# Nanobody edits against a GNAT family acetyltransferase

The target was a GNAT family acetyltransferase from Haloquadratum walsbyi.

Target sequence: MQDTITIEHPSVGAVNEITDMWVELAADQREYESYIQPEESREAVREMIAHRIASDCVYVACVETDGQEQEQTQILGFVTYEIERGAYALSETRGIIQNLYVTPSKRGAGIGTQLLCAAEDKLHNQGATVITLETLAENTRAQEFYRQHGYDAHRVQFERTLDFTEEN

Starting nanobody, numbered sequentially along the chain: QLQLVESGGGLVQAGGSLRLSCTASGRPNHMGWFRQGPGKEREFVALINLIRGRTYYADSVKGRFTISRDNAKNTLYLQMNSLKSEDTAVYYCAAFKADDDGKPYRSYWGKGTRVTVSS

Predicted complex (target, then binder):
Amino acid sequence: MQDTITIEHPSVGAVNEITDMWVELAADQREYESYIQPEESREAVREMIAHRIASDCVYVACVETDGQEQEQTQILGFVTYEIERGAYALSETRGIIQNLYVTPSKRGAGIGTQLLCAAEDKLHNQGATVITLETLAENTRAQEFYRQHGYDAHRVQFERTLDFTEEN
Amino acid sequence: QLQLVESGGGLVQAGGSLRLSCTASGRPNHMGWFRQGPGKEREFVALINLIRGRTYYADSVKGRFTISRDNAKNTLYLQMNSLKSEDTAVYYCAAFKADDDGKPYRSYWGKGTRVTVSS
């Protein structure tokens, strides 16, 4: 018997669990040269997650165990998204996907695709005609995932490390 | 609940073709195919957004596989051409559907149909 995966808007009671997953995501991204310090960001991110839950800007993937009446809901992943609100007038209404994470033990099972589809459908229903997201340049697995789901590069961010080895 | 029934798997020689079918008992937002080869993780193959009509493919199958839907029969097809031994896998039909009240967005999976590509 196969468990059903449900994509839901979380309650505010899930804030800490989602924040833990965000910290896992941020820690994973350190191998791709992310500058984010996961644990030092935890409290700010927890407030951001709470705001996004209140604004219906988060989906979670949950396991619904067949035949069980237990209150043990397991969150397997999450996605955060929003309609872009920038300083500029744009020719398109843009949706943004900021984070998409699936717990390592459940990767490859289509949960990432489900989360992506749910977020895209939500943003489209809110009026988005284009959806944007970012991945780190070294995260080739994430890039392949999004490319296979119809995403193409649109904007490239460059950086340069400044080498200050001179003595003063 | 939405029910998915796959058919069309079998044994085929490399270079050959097969057509998989998946009949859904409801009206999902997305339908697609995933596959699991021997000793491998389940992987994405193809997806169709049934509301907007867009299709997406894994790189490994682009140009050889075509996903399509017969709206009258609520049936999803995967036409697989130029089959290779690495296409050997159990193919799973998947559907993703939002409930009428906006909660929840559920996944449904078929039991799978085996495709074996012999050299």

Nothing was measured in the laboratory: every structure and outcome came from computational prediction.

## The binder's framework and loops

The first trial made the edit L47A at a binder leucine that only grazed target T113, C117 and H149. Predicted affinity fell sharply, and the starting design remained the current lead. The variant could not be placed reliably on the target. Such light contacts hardly explained the loss, although leucine may have filled space or supported neighbouring binder side chains in a way alanine could not.

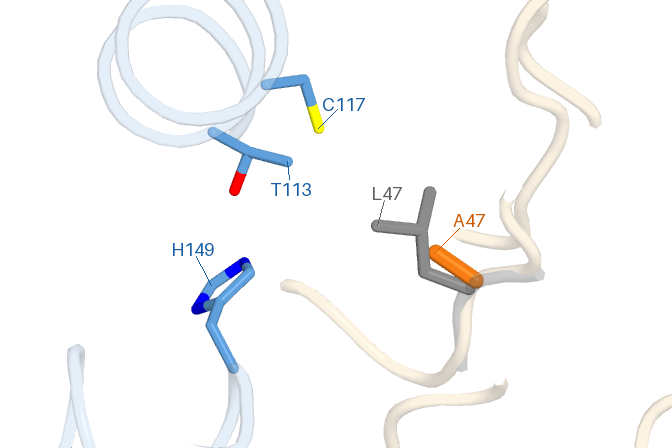
Binder edit L47A near target T113, C117 and H149, with the old side chain in gray, the new one in orange and target residues in blue. Here and below, any dashes link polar atoms that lie close in one sampled model; only those that persist from model to model count as bonds in the text.

Next came S107I. Binder S107 formed hydrogen bonds to the backbone of target I5 through both its backbone and its side chain, and it also lay against and hydrogen-bonded to target Q114. Predicted binding was much weaker, and the edit was dropped. No dependable complex emerged, plausibly because isoleucine lacked the hydroxyl and added bulk where the two backbones came close.

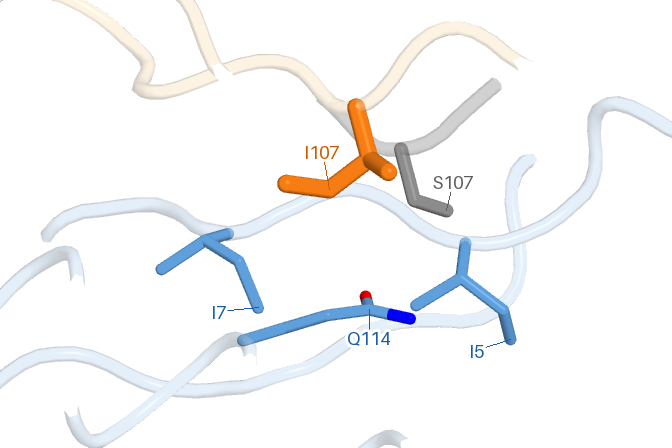
Binder edit S107I beside target I5, I7 and Q114.

The third trial combined N29M and Y56T. Binder N29 brushed target D121, while binder Y56 rested on target H149 and G150. Predicted affinity fell, so neither edit was kept. M29 remained marginal, and T56 reached H149 but not G150. Elsewhere, binder R42 gained a hydrogen bond to target Q2, but the binder lost hydrogen bonds to target Q148 and Q114 and its W109 packing on target G110. Removing the broad aromatic ring was a plausible cause, though the edits were not separated.

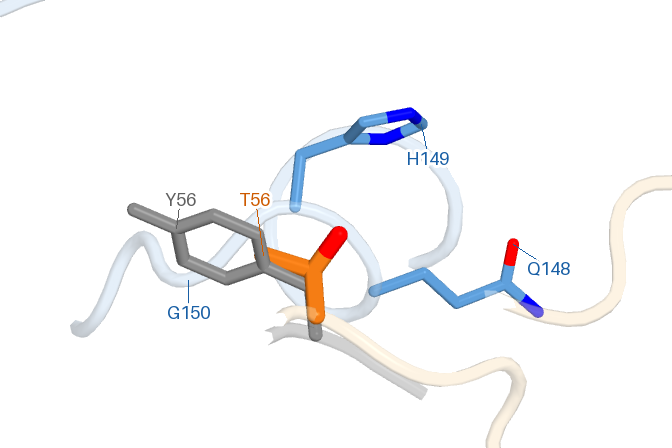
Binder edit Y56T with target Q148, H149 and G150.

## The CDR3 loop

P104W replaced a binder proline that lay against T6 and E8 on a target strand. Predicted binding was stronger, and this variant became the current lead. Tryptophan covered the same two residues, while new hydrogen bonds joined the backbone of binder G102 to target Y59 and that of binder K103 to the backbone of target H9. Binder W109 lost its packing on target G110. Removing proline's constraint may have let the loop follow the strand further.

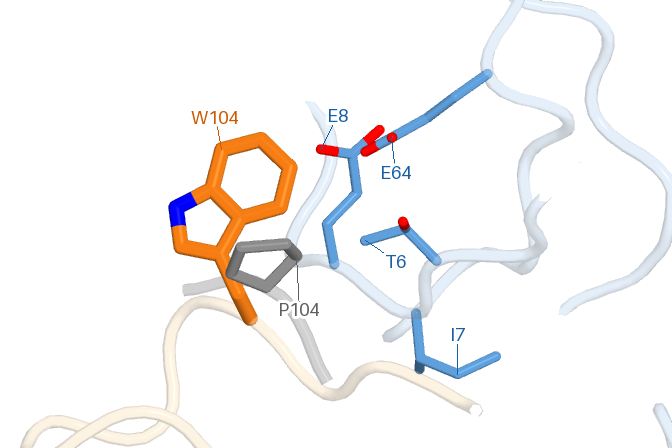
Binder edit P104W with target T6, I7, E8 and E64.

In the next trial, F96N changed a binder ring that sat against T113, Q114 and C117 on a target helix. The result was a large fall in predicted affinity, and phenylalanine stayed. The variant had no convincing binding position. A small polar amide was probably a poor substitute for a hydrophobic side chain against this helix.

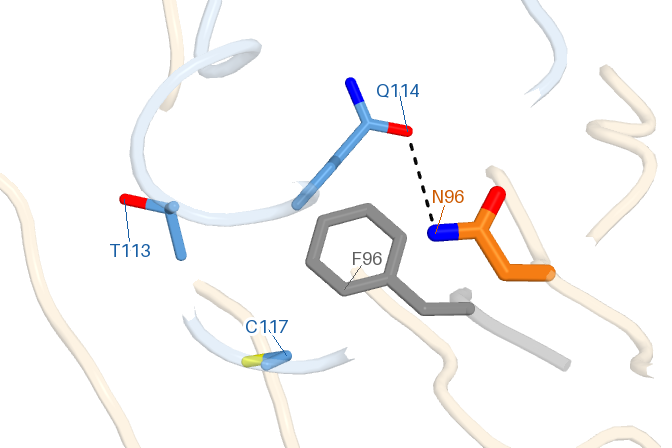
Binder edit F96N facing target T113, Q114 and C117.

S107R revisited the binder serine that hydrogen-bonded to target I5 and Q114. Predicted binding was far weaker than for the current lead, which was retained. The arrangement of the two proteins became uncertain, leaving no contacts to interpret. As with isoleucine, a larger side chain may not have fitted beside the paired backbones.

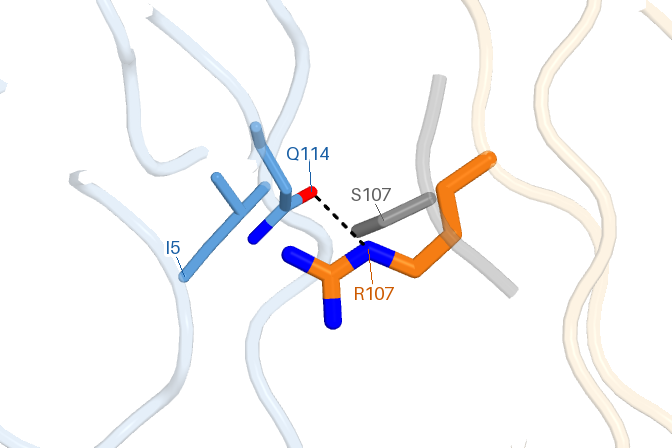
Binder edit S107R beside target I5 and Q114.

G102D added an acidic side chain to a binder glycine whose backbone hydrogen-bonded to target Y59. Predicted affinity was essentially unchanged, and the edit was not carried forward. Aspartate preserved that bond and added another to target N125. The new bond may have done little more than repay the cost of taking water from a charged group.

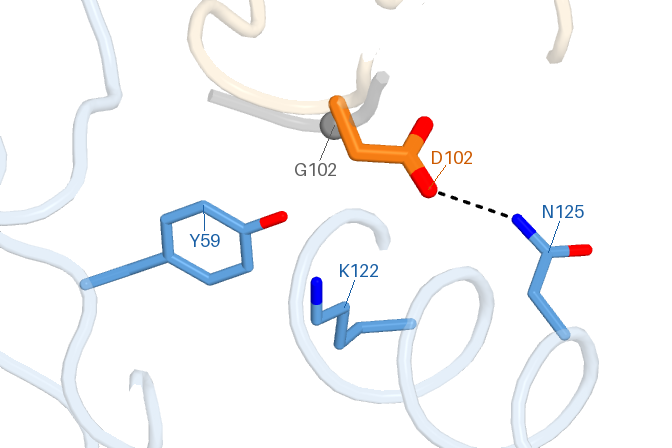
Binder edit G102D with target Y59, K122 and N125.

## Around target C117, D121 and H9

H30F altered the binder histidine that pressed against target C117 and hydrogen-bonded to target D121. Predicted affinity dropped steeply, so histidine was kept. No trustworthy placement was found for the variant. Phenylalanine offered a ring but no side-chain hydrogen-bond donor, which suggested that the D121 carboxylate needed a polar partner here.

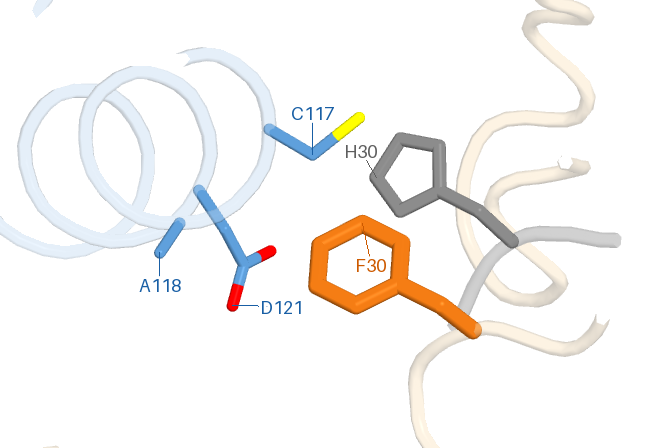
Binder edit H30F near target C117, A118 and D121.

H30I and F96Y were then tried together, changing the binder histidine at target C117 and D121 and the binder phenylalanine at target T113, Q114 and C117. Predicted binding was much weaker, and the pair was discarded. The complex was too uncertain to show new contacts. Isoleucine could not supply histidine's hydrogen bond, but this trial alone could not divide the loss between the edits.

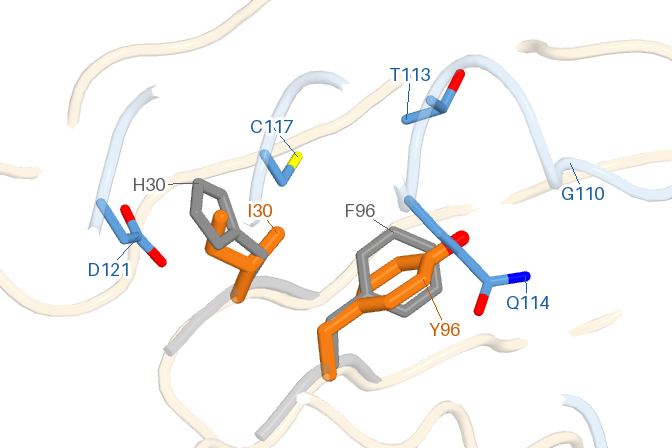
Binder edits F96Y and H30I, laid onto the earlier design's pose, with target G110, T113, Q114, C117 and D121.

K103V changed a binder lysine that shared a backbone hydrogen bond with target H9. Predicted affinity fell, and lysine remained. Valine lost that bond and only skimmed target I7, E8, H9 and Y59. Branching close to the backbone may have shifted the loop, which would explain how a side-chain edit removed a main-chain contact.

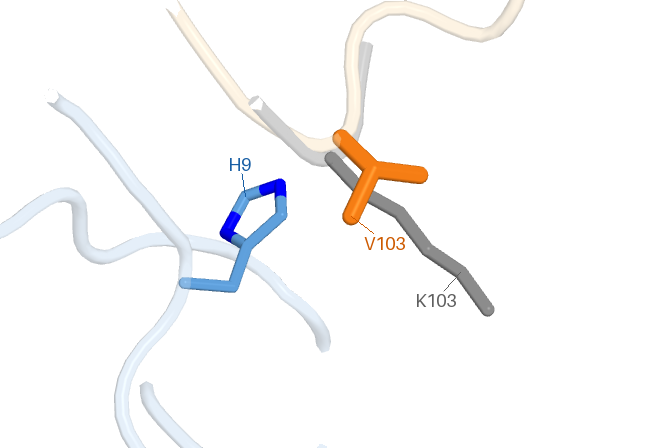
Binder edit K103V beside target H9.

F96Y was next made alone, adding a hydroxyl to the binder ring on target T113, Q114 and C117. Predicted binding stayed about the same, and the current lead stood. Tyrosine kept those contacts. Elsewhere, binder D59 approached the like-charged target E144, and binder R52 lost its hydrogen bond to target H124. The tolerance of tyrosine pointed to H30I as the likely cause of the earlier pair's loss.

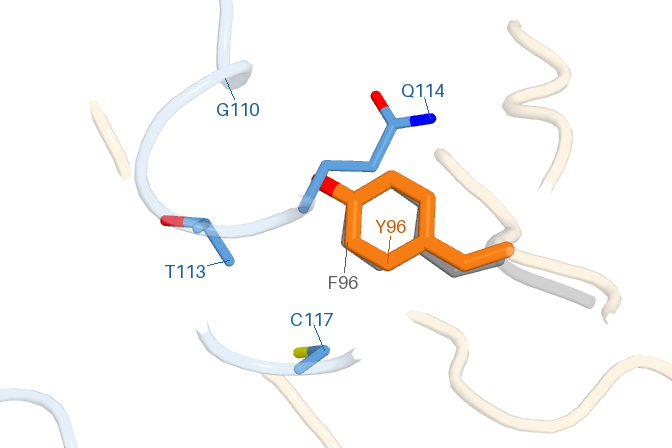
Binder edit F96Y with target G110, T113, Q114 and C117.

## The target's strand edge and neighbouring helix

R106N replaced a binder arginine that formed a salt bridge with target E64. Predicted affinity rose, and the edit joined P104W in the current lead. Asparagine made no lasting contact with the target. The backbone of binder G102 gained a hydrogen bond to target H9, while binder S107 lost its backbone pairing with target I5. These changes did not clearly explain the gain, though the salt bridge appeared dispensable.

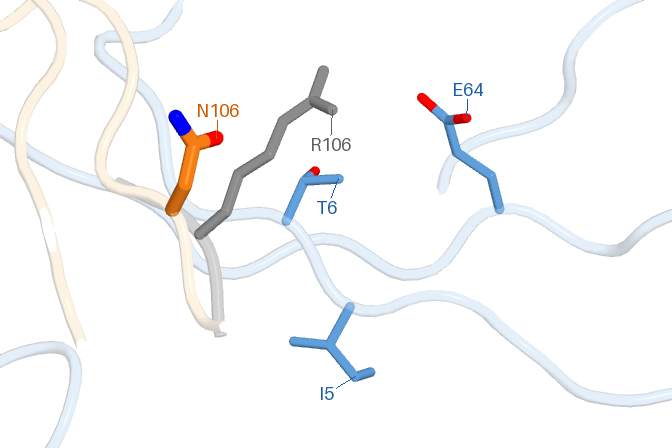
Binder edit R106N with target I5, T6 and E64.

The following trial paired N29Y with F96M. Binder N29 was just in touch with target D121, and binder F96 now rested on target Q114 and C117. Predicted binding was far weaker, and both edits were set aside. The variant had no well-defined position on the target. Added bulk at 29 or a more flexible side chain at 96 could have been responsible, but neither was tested alone.

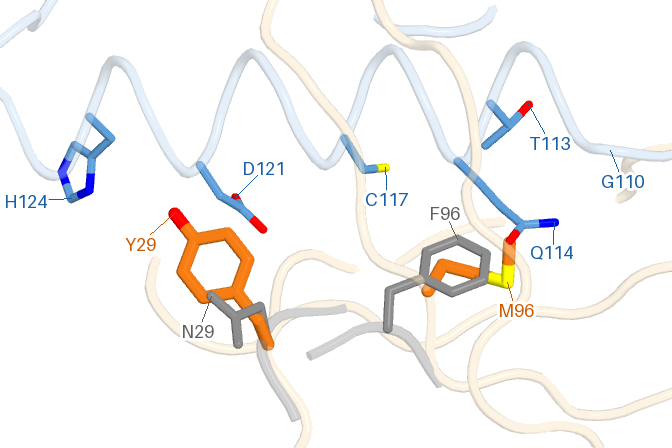
Binder edits F96M and N29Y, laid onto the earlier design's pose, with target G110, T113, Q114, C117, D121 and H124.

F96L and W104K together replaced two binder aromatics, the first lying on target Q114 and C117 and the second on target T6 and E8. Predicted affinity rose, making this variant the current lead. L96 packed only against Q114, and K104 still lay on T6 and E8. Binder L47 now packed against target T113 and C117, and binder H30 against target D121. Binder G102 lost its bond to target H9, and binder Y105 its packing on target C117. The smaller leucine may have let its neighbours settle onto the helix, and lysine may have suited the acidic E8, although no salt bridge appeared. Neither edit could be credited separately.

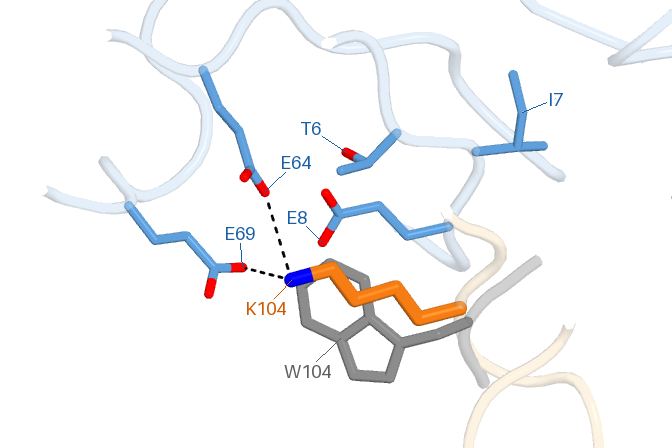
Binder edit W104K with target T6, I7, E8, E64 and E69.

S107D changed the binder serine that, in the current lead, again paired its backbone with target I5, packed against that residue and hydrogen-bonded to target Q114. Predicted affinity fell a long way, and serine was retained. No reliable complex was obtained. Hydrophobic, basic and acidic replacements had now fared alike, suggesting a need for serine's small size, its hydroxyl or both.

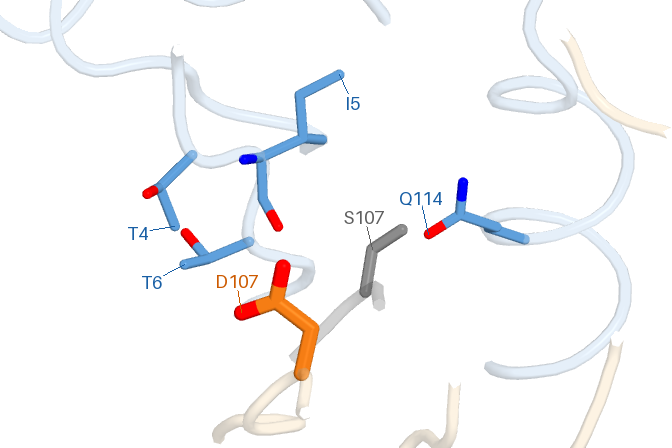
Binder edit S107D beside target T4, I5, T6 and Q114.

L47T and L96I were made together, at the binder leucine against target T113 and C117 and the one against target Q114. Predicted binding was much weaker, and neither edit was adopted. The variant could not be positioned with confidence. Both new side chains branched next to the backbone and may have fitted the helix poorly. The loss with L47A made shortening position 47 a reasonable suspect, but L96I could also have contributed.

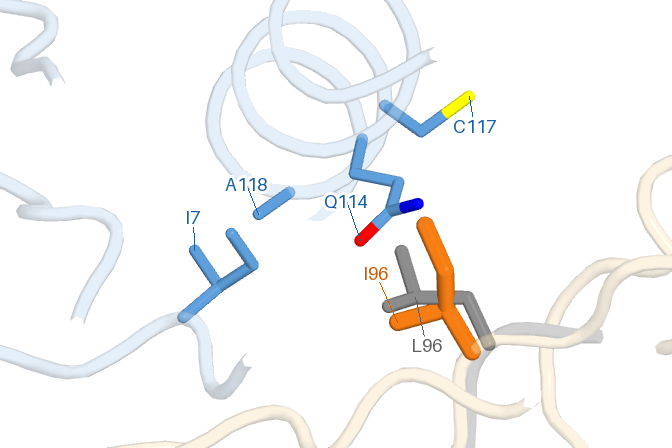
Binder edit L96I with target I7, Q114, C117 and A118.

## The whole interface

The best design carried F96L, P104K and R106N relative to the start. Its predicted binding was far stronger, and its interface was modelled with confidence.

Final nanobody: QLQLVESGGGLVQAGGSLRLSCTASGRPNHMGWFRQGPGKEREFVALINLIRGRTYYADSVKGRFTISRDNAKNTLYLQMNSLKSEDTAVYYCAALKADDDGKKYNSYWGKGTRVTVSS

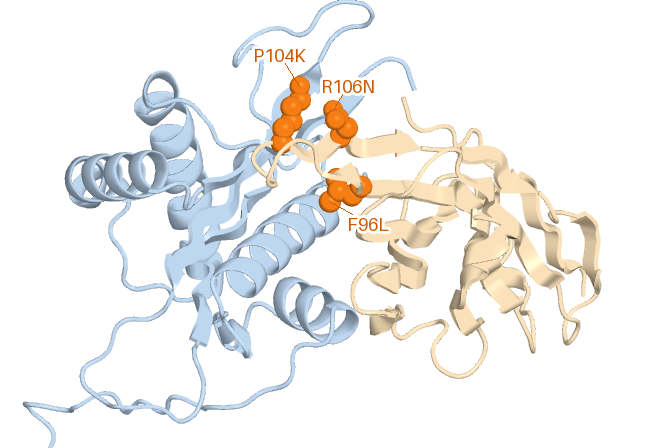
The whole final complex, with the target in pale blue, the binder in pale orange and side chains that differ from the start as orange spheres.

The predictions favored a CDR3 that ran along the target's strand edge, with binder K103, Y105 and S107 pairing backbones with target H9, I7 and I5. Serine was preferred at 107 and lysine over valine at 103. Position 104 did better as tryptophan than as proline, and better again as lysine when accompanied by L96. Position 106 needed no salt bridge.

Against the target helix spanning T113 to H124, they favored a hydrogen-bonding histidine at binder 30, leucine at 47 and a sizeable, largely hydrophobic side chain at 96, where phenylalanine, tyrosine and leucine were all accommodated. Binder Y56 covered target H149 and G150 and seemed worth keeping. Binder F34, F44, R52, D59, Y105 and W109 also made contacts but were never edited, so their requirements remained unknown.

The predictions disfavored larger or charged residues at binder 107, nonpolar replacements at 30, shorter side chains at 47 and a small polar residue at 96.